# Substitutions in a minibinder against a 4Fe-4S dicluster protein

The target is the 4Fe-4S dicluster domain-containing protein from Sellimonas intestinalis.

Target sequence: MMGRMKFNAEQCVGCYACHMACLDAHHSAKEIHARSFRGISKVMDEEKGLSYEICPGCTQCGACARACPQDAVFREEDYGVYLVDREKCIGCGVCTKACPNHLIFVDETGKAAKCDGCIARRKAGREPACLAVCCLDAITVGE

Starting binder sequence: QKRIIKAFRKALKKLERRIAIAKKEGLDTSDLLAKAEIIIEIEEARLGLTKKEIREYREEIEEELN

Structure prediction before any mutation:
Amino acid sequence: MMGRMKFNAEQCVGCYACHMACLDAHHSAKEIHARSFRGISKVMDEEKGLSYEICPGCTQCGACARACPQDAVFREEDYGVYLVDREKCIGCGVCTKACPNHLIFVDETGKAAKCDGCIARRKAGREPACLAVCCLDAITVGE
Amino acid sequence: QKRIIKAFRKALKKLERRIAIAKKEGLDTSDLLAKAEIIIEIEEARLGLTKKEIREYREEIEEELN
């Protein structure tokens, strides 16, 4: 089982490569309103007088699962990632508030949407899309 | 610096592809274009891109739309 993904903001240059890779891994280009599961966080670079955005991601911490009143968020046993059971989810938004990194949202179907650890890619023997694309080592695996 | 340039190029390439498909399908591209501008501005700040290099990136995005 792969260890937890980490985001090291100090290494991030704000290129959005992981943000776009995550979007591509989960949504076709025709889904113009689709949101990446990698978040957006503002950073002030005082030396350059510039604010820019970096893209933290889900660490699979389980806070959303513990908070869900419908038990709609569960831990998948083989890969240790937290998934949303869309049949049980009622779209109440409790998980969006519980997420420490503010990464969970209610999507256009009225259901909670979150990073799934790229479980489909992992089942195919591939790395999560964000991990694979980051050439700055801002996304790492560890426990 | 070449790894940083590569990272920004990867992101912009993916974005250009989505913009091109959205335009071909007659879909709204405004959010995608705004995101491209943010990425270019960050790259400019970090790498000191010349005005020519910035124009070239913007032209590549517009060319993908045609």
């Amino acid at each position: 089982m792969m260890g937890r993904m980490k985001f090291n903001a100090e290494q991030c240059v704000g290129c959005y490569a992981c943000h776009m890779a995550c979007l591509d891994a989960h949504h076709s280009a025709k889904e113009i309103h689709a949101r990446s599961f990698r978040g957006i966080s503002k950073v002030m670079d005082e030396e350059k007088g510039l604010s820019y955005e970096i893209c933290p991601g889900c660490t699979q911490c389980g806070a959303c699962a513990r908070a869900c009143p419908q038990d709609a968020v569960f831990r998948e046993e083989d890969y240790g990632v937290y998934l949303v059971d869309r049949e049980k989810c009622i779209g109440c938004g409790v998980c969006t508030k519980a997420c420490p990194n503010h990464l969970i949202f209610v999507d256009e179907t009225g259901k909670a949407a979150k990073c799934d650890g790229c479980i489909a890619r992992r089942k195919a023997g591939r790395e999560p899309a964000c991990l694979a694309v980051c050439c700055l080592d801002a996304i790492t695996v560890g426990e | 610096q070449k790894r940083i340039i590569k990272a920004f190029r990867k992101a912009l390439k993916k974005l250009e592809r989505r913009i091109a498909i959205a335009k071909k399908e007659g879909l709204d591209t405004s959010d995608l274009l705004a995101k491209a501008e943010i990425i270019i501005e960050i790259e400019e700040a970090r790498l000191g891109l010349t005005k020519k290099e910035i124009r070239e990136y913007r032209e590549e995005i517009e060319e993908e739309l045609n």

All structures and binding effects described here are computed by a structure prediction model, not measured in a laboratory.

## 1. Ile21 to Trp

Ile21, in the binder's first helix, rests against target Ala29. Substituting Trp is predicted to diminish binding, so the parent sequence stays. The indole reaches target Ala29, Lys30 and Ile32, but other contacts disappear, including the hydrogen bond from binder Lys10 to the backbone of target Val133. The bulky ring may unsettle the helix along its length.

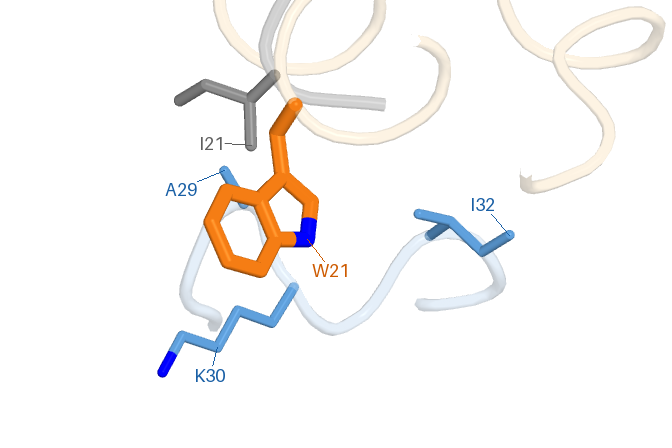
Ile21 to Trp, with the old side chain gray, the new one orange, and target Ala29, Lys30 and Ile32 blue. Throughout, dashed lines are the polar contacts of just the one model drawn; the text goes by what most predictions agree on, which may be fewer bonds.

## 2. Ala11 to Ile, Leu27 to Arg, Ile38 to Tyr

Binder Ala11 sits against target Tyr16 and Ala17, loop residue Leu27 meets target Lys30 and Ile32, and Ile38 grazes target Tyr16 and Glu53. Together, the substitutions are predicted to diminish binding sharply and are dropped. No reliable binding pose emerges. Crowding at position 11 is one possible cause.

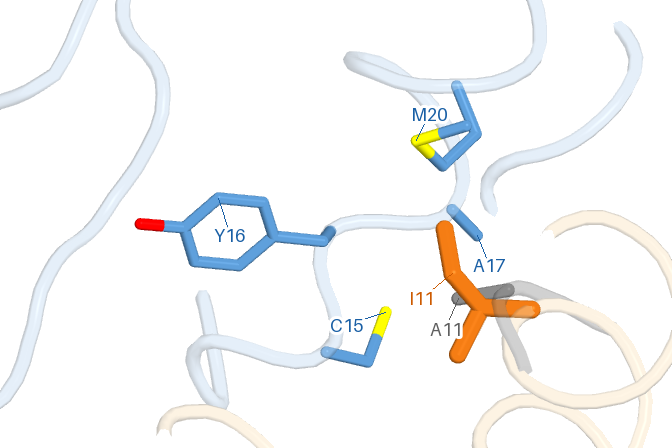
Ala11 to Ile, overlaid on the parent pose beside target Tyr16 and Ala17.

## 3. Leu15 to Met, Glu25 to Thr, Leu27 to Phe

Binder Leu15 touches target Met20, while Glu25 and Leu27 both lie against target Lys30. Predicted binding is greatly diminished, and the parent sequence is kept. The model cannot place this design with confidence, so contacts do not reveal which substitution is responsible.

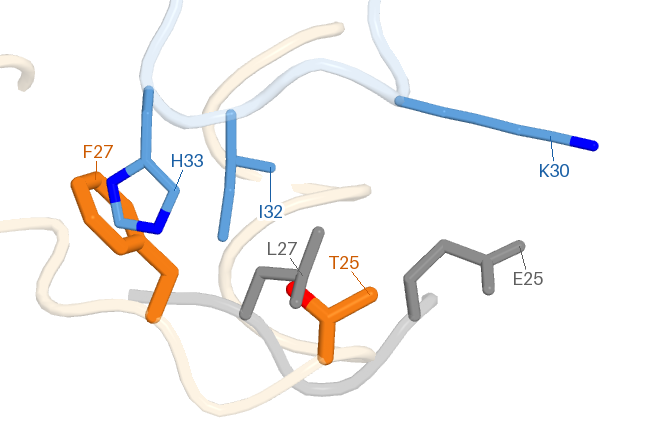
Leu27 to Phe and Glu25 to Thr near target Lys30, Ile32 and His33.

## 4. Arg46 to Phe

Arg46, in the binder's second helix, hydrogen-bonds to target Tyr52 and the Val13 backbone. Phe here is predicted to diminish binding and is not adopted. The ring touches both target residues but makes neither hydrogen bond, suggesting that this site prefers a polar tip.

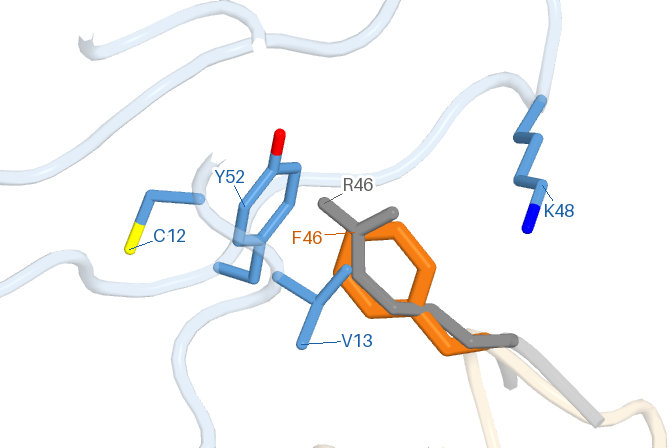
Arg46 to Phe beside target Val13, Lys48 and Tyr52.

## 5. Phe8 to Ile

Binder Phe8 lies across the target loop at Val13, Gly14 and Cys15. This substitution alone is predicted to diminish binding severely, leaving the parent sequence in place. The design has no dependable pose. A flat ring probably covers the backbone around the glycine in a way that branched Ile cannot.

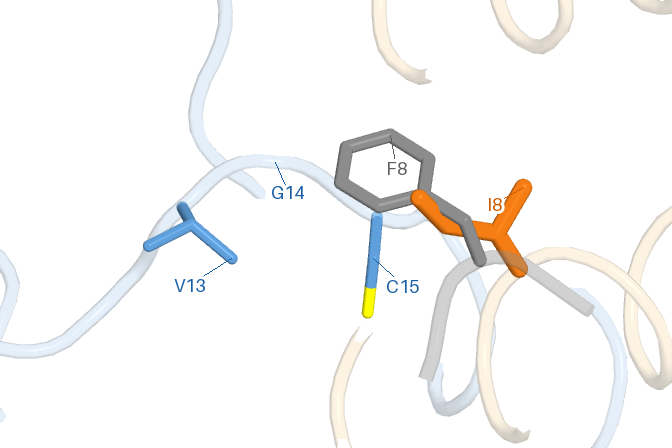
Phe8 to Ile against target Val13, Gly14 and Cys15.

## 6. Lys14 to Arg

Binder Lys14 runs along target Met20 and Ala21 and forms a salt bridge with target Asp24. Arg is predicted to boost binding and enters the parent sequence. It keeps the same partners, so the contacts do not explain the gain. Both side chains offer a nonpolar stem ending in a positive charge.

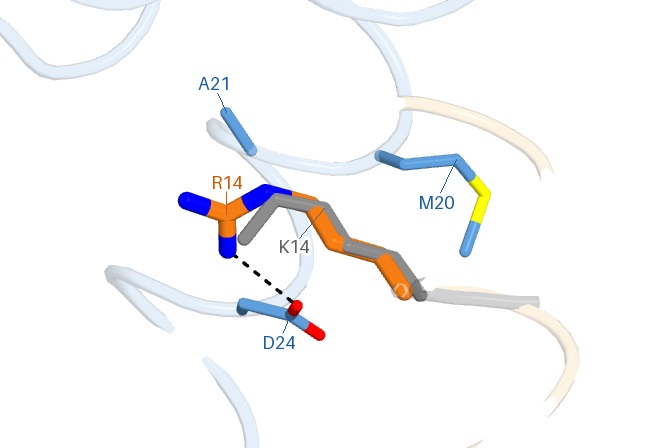
Lys14 to Arg beside target Met20, Ala21 and Asp24.

## 7. Leu15 to Val, Glu43 to Phe, Arg46 to Gln

Binder Leu15 touches target Met20, and Glu43 has no steady partner. In the current parent, Arg46 meets target Val13 and Tyr52 without its earlier hydrogen bonds and lies near the like-charged target Lys48. The combination is predicted to boost binding, and all three substitutions carry forward.

Val15 keeps the contact with target Met20, and Phe43 stays off the interface. Gln46 hydrogen-bonds to target Lys48 and the Val13 backbone and touches target Leu50. Exchanging charge repulsion for hydrogen bonds is a plausible reason, although no design isolates it.

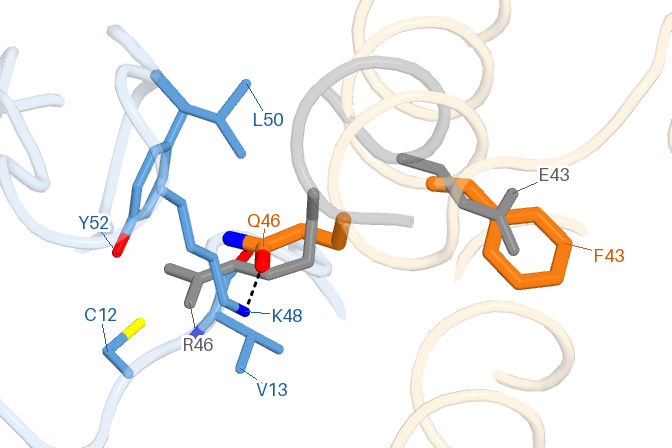
Arg46 to Gln and Glu43 to Phe, with target Val13, Lys48, Leu50 and Tyr52.

## 8. Lys6 to Arg, Ala7 to Gly, Glu16 to Phe

Binder Ala7 contacts target Cys15, whereas Lys6 and Glu16 have no consistent partners. The model predicts a boost in binding, making this design the parent sequence. Arg6 now reaches target Cys135, Gly7 only brushes the surface, and Phe16 finds no steady contact. Binder Lys10 also settles against target Val133. Removing the methyl at position 7 may let the helix sit closer, but the credit belongs to the set.

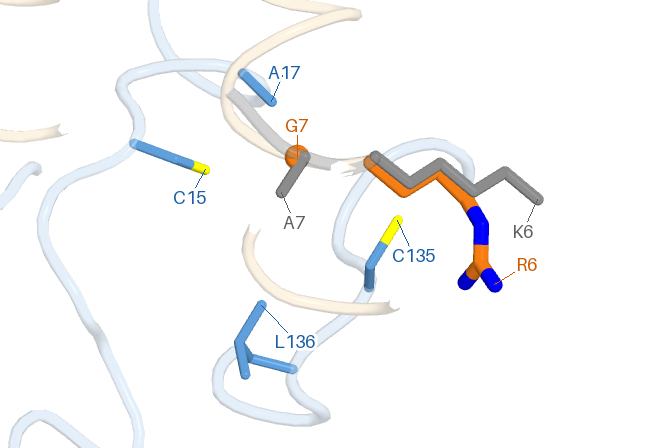
Ala7 to Gly and Lys6 to Arg near target Cys15, Ala17 and Cys135.

## 9. Arg6 to His, Phe8 to Tyr, Ala11 to Val

Binder Arg6 touches target Cys135, Phe8 covers target Val13 through Cys15, and Ala11 faces target Tyr16 and Ala17. These substitutions are predicted to diminish binding greatly, and none is kept. The pose becomes uncertain. The added hydroxyl at position 8 or the branching at 11 may need more room than the target allows.

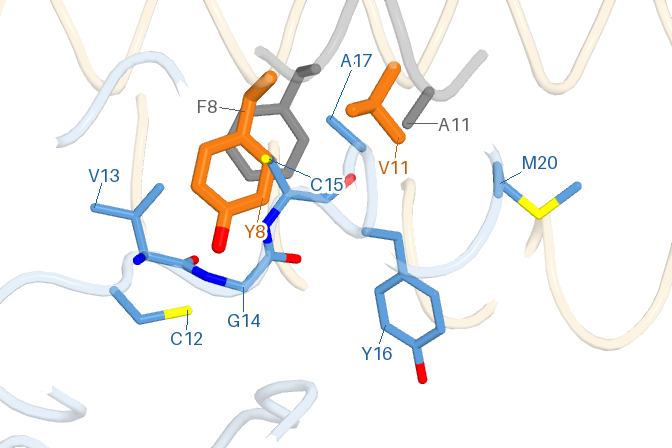
Ala11 to Val and Phe8 to Tyr, overlaid on the parent pose along target Cys12 through Ala17.

## 10. Ala11 to Met, Val15 to Leu, Lys35 to Tyr

Binder Ala11 abuts target Tyr16 and Ala17. Val15 and Lys35 share target Met20, and Lys35 hydrogen-bonds to target His19. Modelled binding is much diminished, so the parent sequence stands.

Met11 meets target Ala17 and Met20, Leu15 keeps its partner, and Tyr35 touches target His19 without the hydrogen bond. Binder Phe8 loses target Val13 and Gly14, hinting that a longer side chain at 11 pries the helix from that loop.

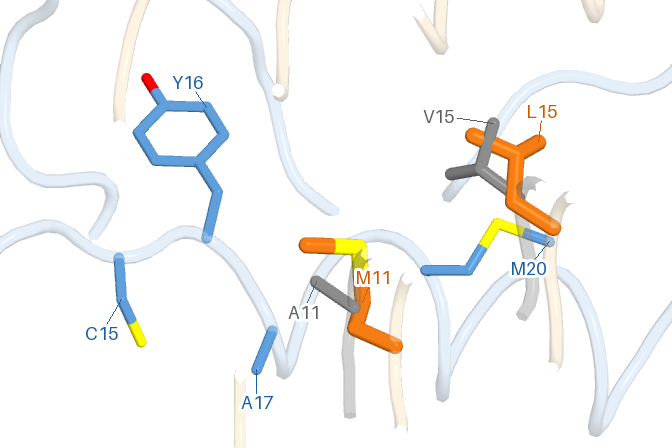
Ala11 to Met and Val15 to Leu beside target Tyr16, Ala17 and Met20.

## 11. Ala11 to Tyr, Arg14 to Leu, Arg18 to Leu

Binder Ala11 contacts target Tyr16 and Ala17, and both arginines form salt bridges with target Asp24. Arg18 also hydrogen-bonds to the target backbone at Leu23, His27 and Ser28. The set is predicted to diminish binding steeply and is discarded. No convincing pose results, plausibly because Leu cannot supply those polar bonds and Tyr crowds position 11.

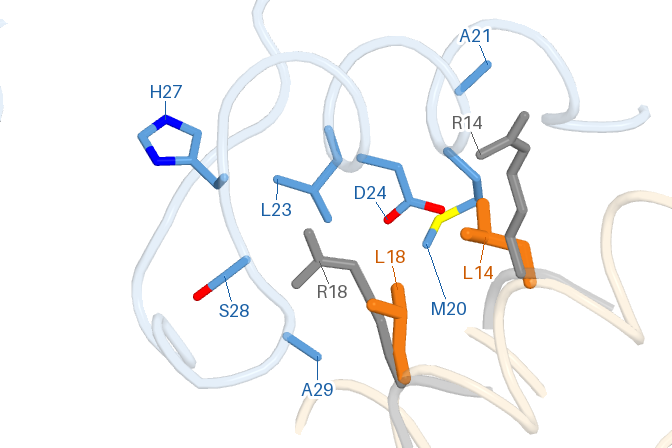
Arg18 to Leu and Arg14 to Leu, overlaid on the parent pose near target Leu23, Asp24, His27 and Ser28.

## 12. Phe8 to Leu, Val15 to Ile, Arg18 to Lys

Binder Phe8 covers the target loop around Gly14, Val15 touches target Met20, and Arg18 engages target Asp24 and nearby backbone. Binding is predicted to diminish greatly, and the parent sequence remains. The binder cannot be placed reliably. Since Leu preserves hydrophobicity and Lys preserves charge, shape may matter too: Lys lacks the guanidinium group that can bond to several carbonyls at once.

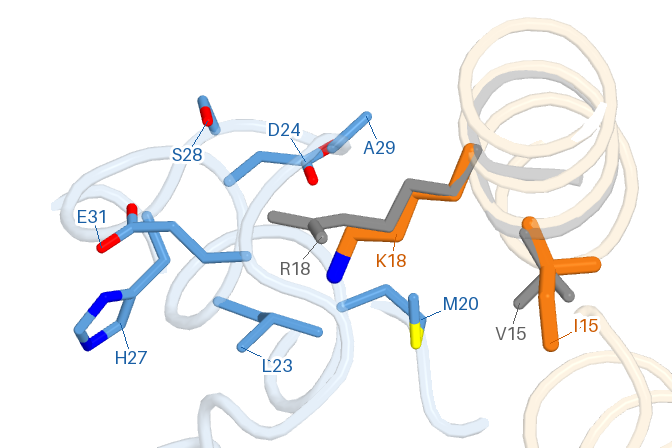
Arg18 to Lys and Val15 to Ile, overlaid on the parent pose near target Met20, Asp24, His27 and Ser28.

## 13. Phe8 to Met, Arg18 to Phe, Ile42 to Ser

Binder Phe8 and Ile42 both touch target Gly14, Ile42 also meets target Tyr16 and Tyr52, and Arg18 pairs with target Asp24. The prediction is for severely diminished binding, so the design is set aside. It yields no trustworthy pose. Nonpolar packing and the polar network may both suffer.

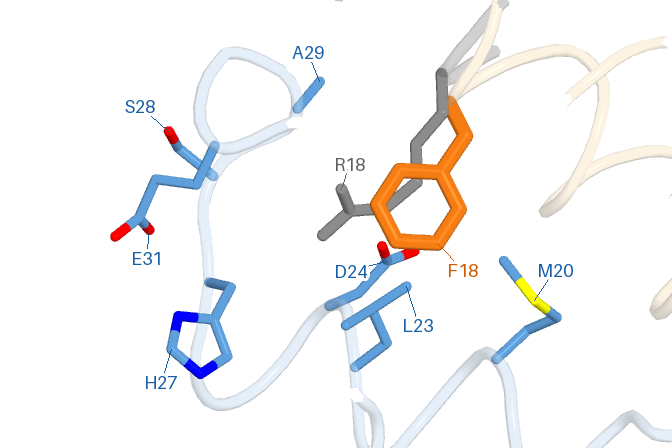
Arg18 to Phe, overlaid on the parent pose beside target Leu23, Asp24, His27 and Ser28.

## 14. Arg14 to Lys

Binder Arg14 lies along target Met20 and Ala21 and pairs with target Asp24. Restoring Lys is predicted to leave binding about the same, and the parent sequence keeps Arg. Lys retains the salt bridge and most of the packing. The advantage of Arg in design 6 may therefore depend on the surrounding sequence.

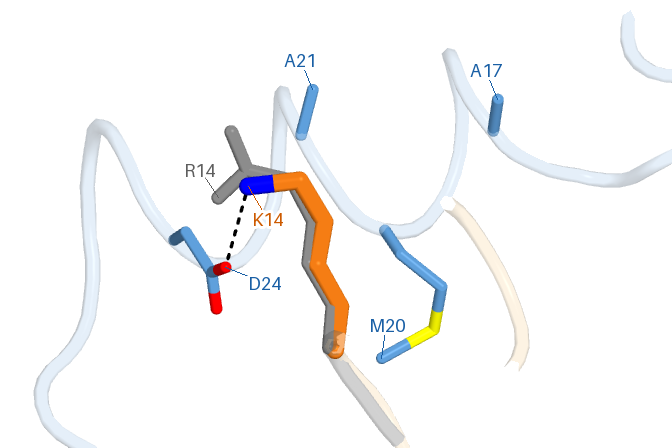
Arg14 to Lys beside target Met20, Ala21 and Asp24.

## 15. Lys10 to Glu, Arg18 to Ala, Asp28 to Ser

Binder Lys10 hydrogen-bonds to the backbone of target Val133, Arg18 holds its network around target Asp24, and Asp28 skims target Ile32. These substitutions are predicted to diminish binding sharply and are not retained. Glu10 loses the hydrogen bond, Ala18 scarcely reaches target Ala29, and Ser28 changes little. The missing polar bonds at 10 and 18 are the likeliest cause.

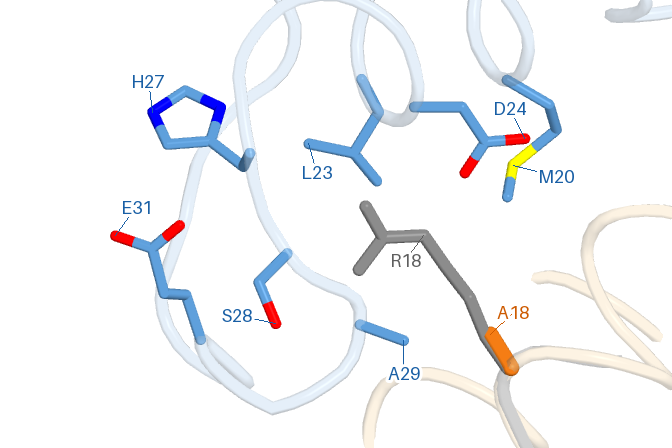
Arg18 to Ala near target Asp24, His27, Ser28 and Ala29.

## 16. Arg3 to Asn, Ala11 to Phe, Arg14 to Ile

Binder Arg3 and Arg14 form salt bridges with target Asp137 and Asp24, respectively, while Ala11 faces target Tyr16 and Ala17. With predicted binding greatly diminished, the parent sequence stays. Both positions lose their salt bridges, Phe11 meets target Ala17 and Met20, and the pose shifts. As in design 10, binder Phe8 leaves target Val13 and Gly14, again suggesting too much bulk at 11.

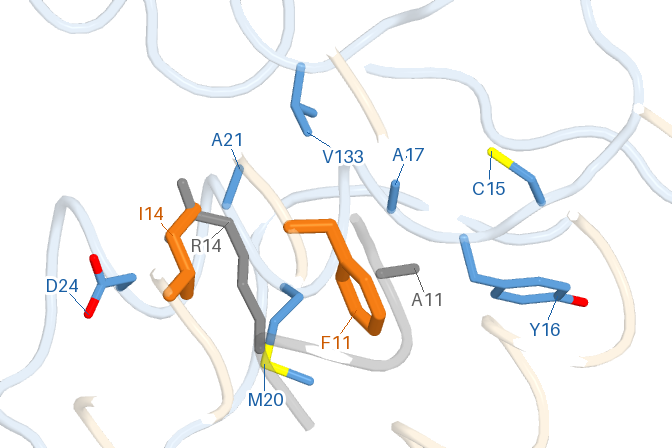
Arg14 to Ile and Ala11 to Phe beside target Ala17, Met20, Ala21 and Asp24.

## 17. Arg3 to Asn

Binder Arg3 pairs with target Asp137. On its own, Asn leaves predicted binding essentially unchanged, and Arg is kept. Asn3 touches target Cys135 instead. This salt bridge appears dispensable, which points to positions 11 and 14 for the loss in design 16.

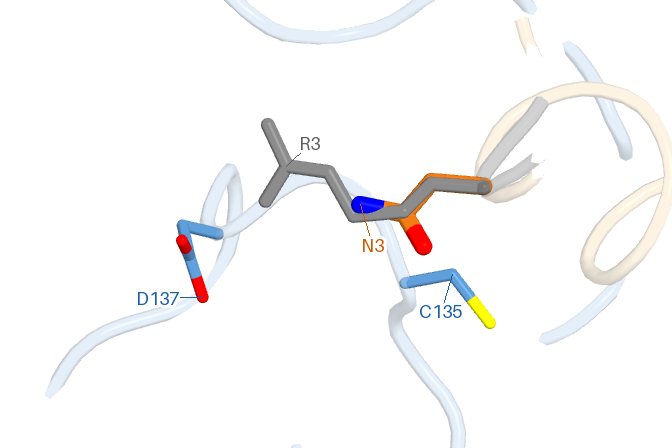
Arg3 to Asn near target Cys135 and Asp137.

## What the predictions favor

Design 8 is the best overall, with predicted binding greatly boosted over the start. It carries Lys6 to Arg, Ala7 to Gly, Lys14 to Arg, Leu15 to Val, Glu16 to Phe, Glu43 to Phe and Arg46 to Gln.

Final binder sequence: QKRIIRGFRKALKRVFRRIAIAKKEGLDTSDLLAKAEIIIEIFEAQLGLTKKEIREYREEIEEELN

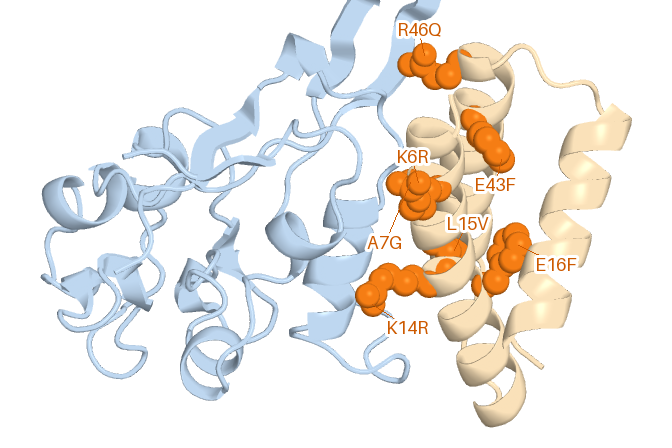
The final complex, with the target pale blue, the binder pale orange and side chains that differ from the start as orange spheres.

On the binder's first helix, the predictions favor Phe8 over target Val13 through Cys15, a small Ala11 against target Tyr16 and Ala17, and Arg18 bonded to target Asp24 and the neighboring backbone. Every design altering these positions fares far worse, though only Phe8 is changed alone. Position 14 suits Arg or Lys, both of which reach target Asp24.

On the second helix, the favored design lays isoleucines against target Tyr16 and places a neutral hydrogen-bonding residue, Gln46, by target Val13 and Lys48. The predictions argue against replacing Phe8, enlarging Ala11, stripping the polar contacts around target Asp24, or introducing Trp at 21 or Phe at 46.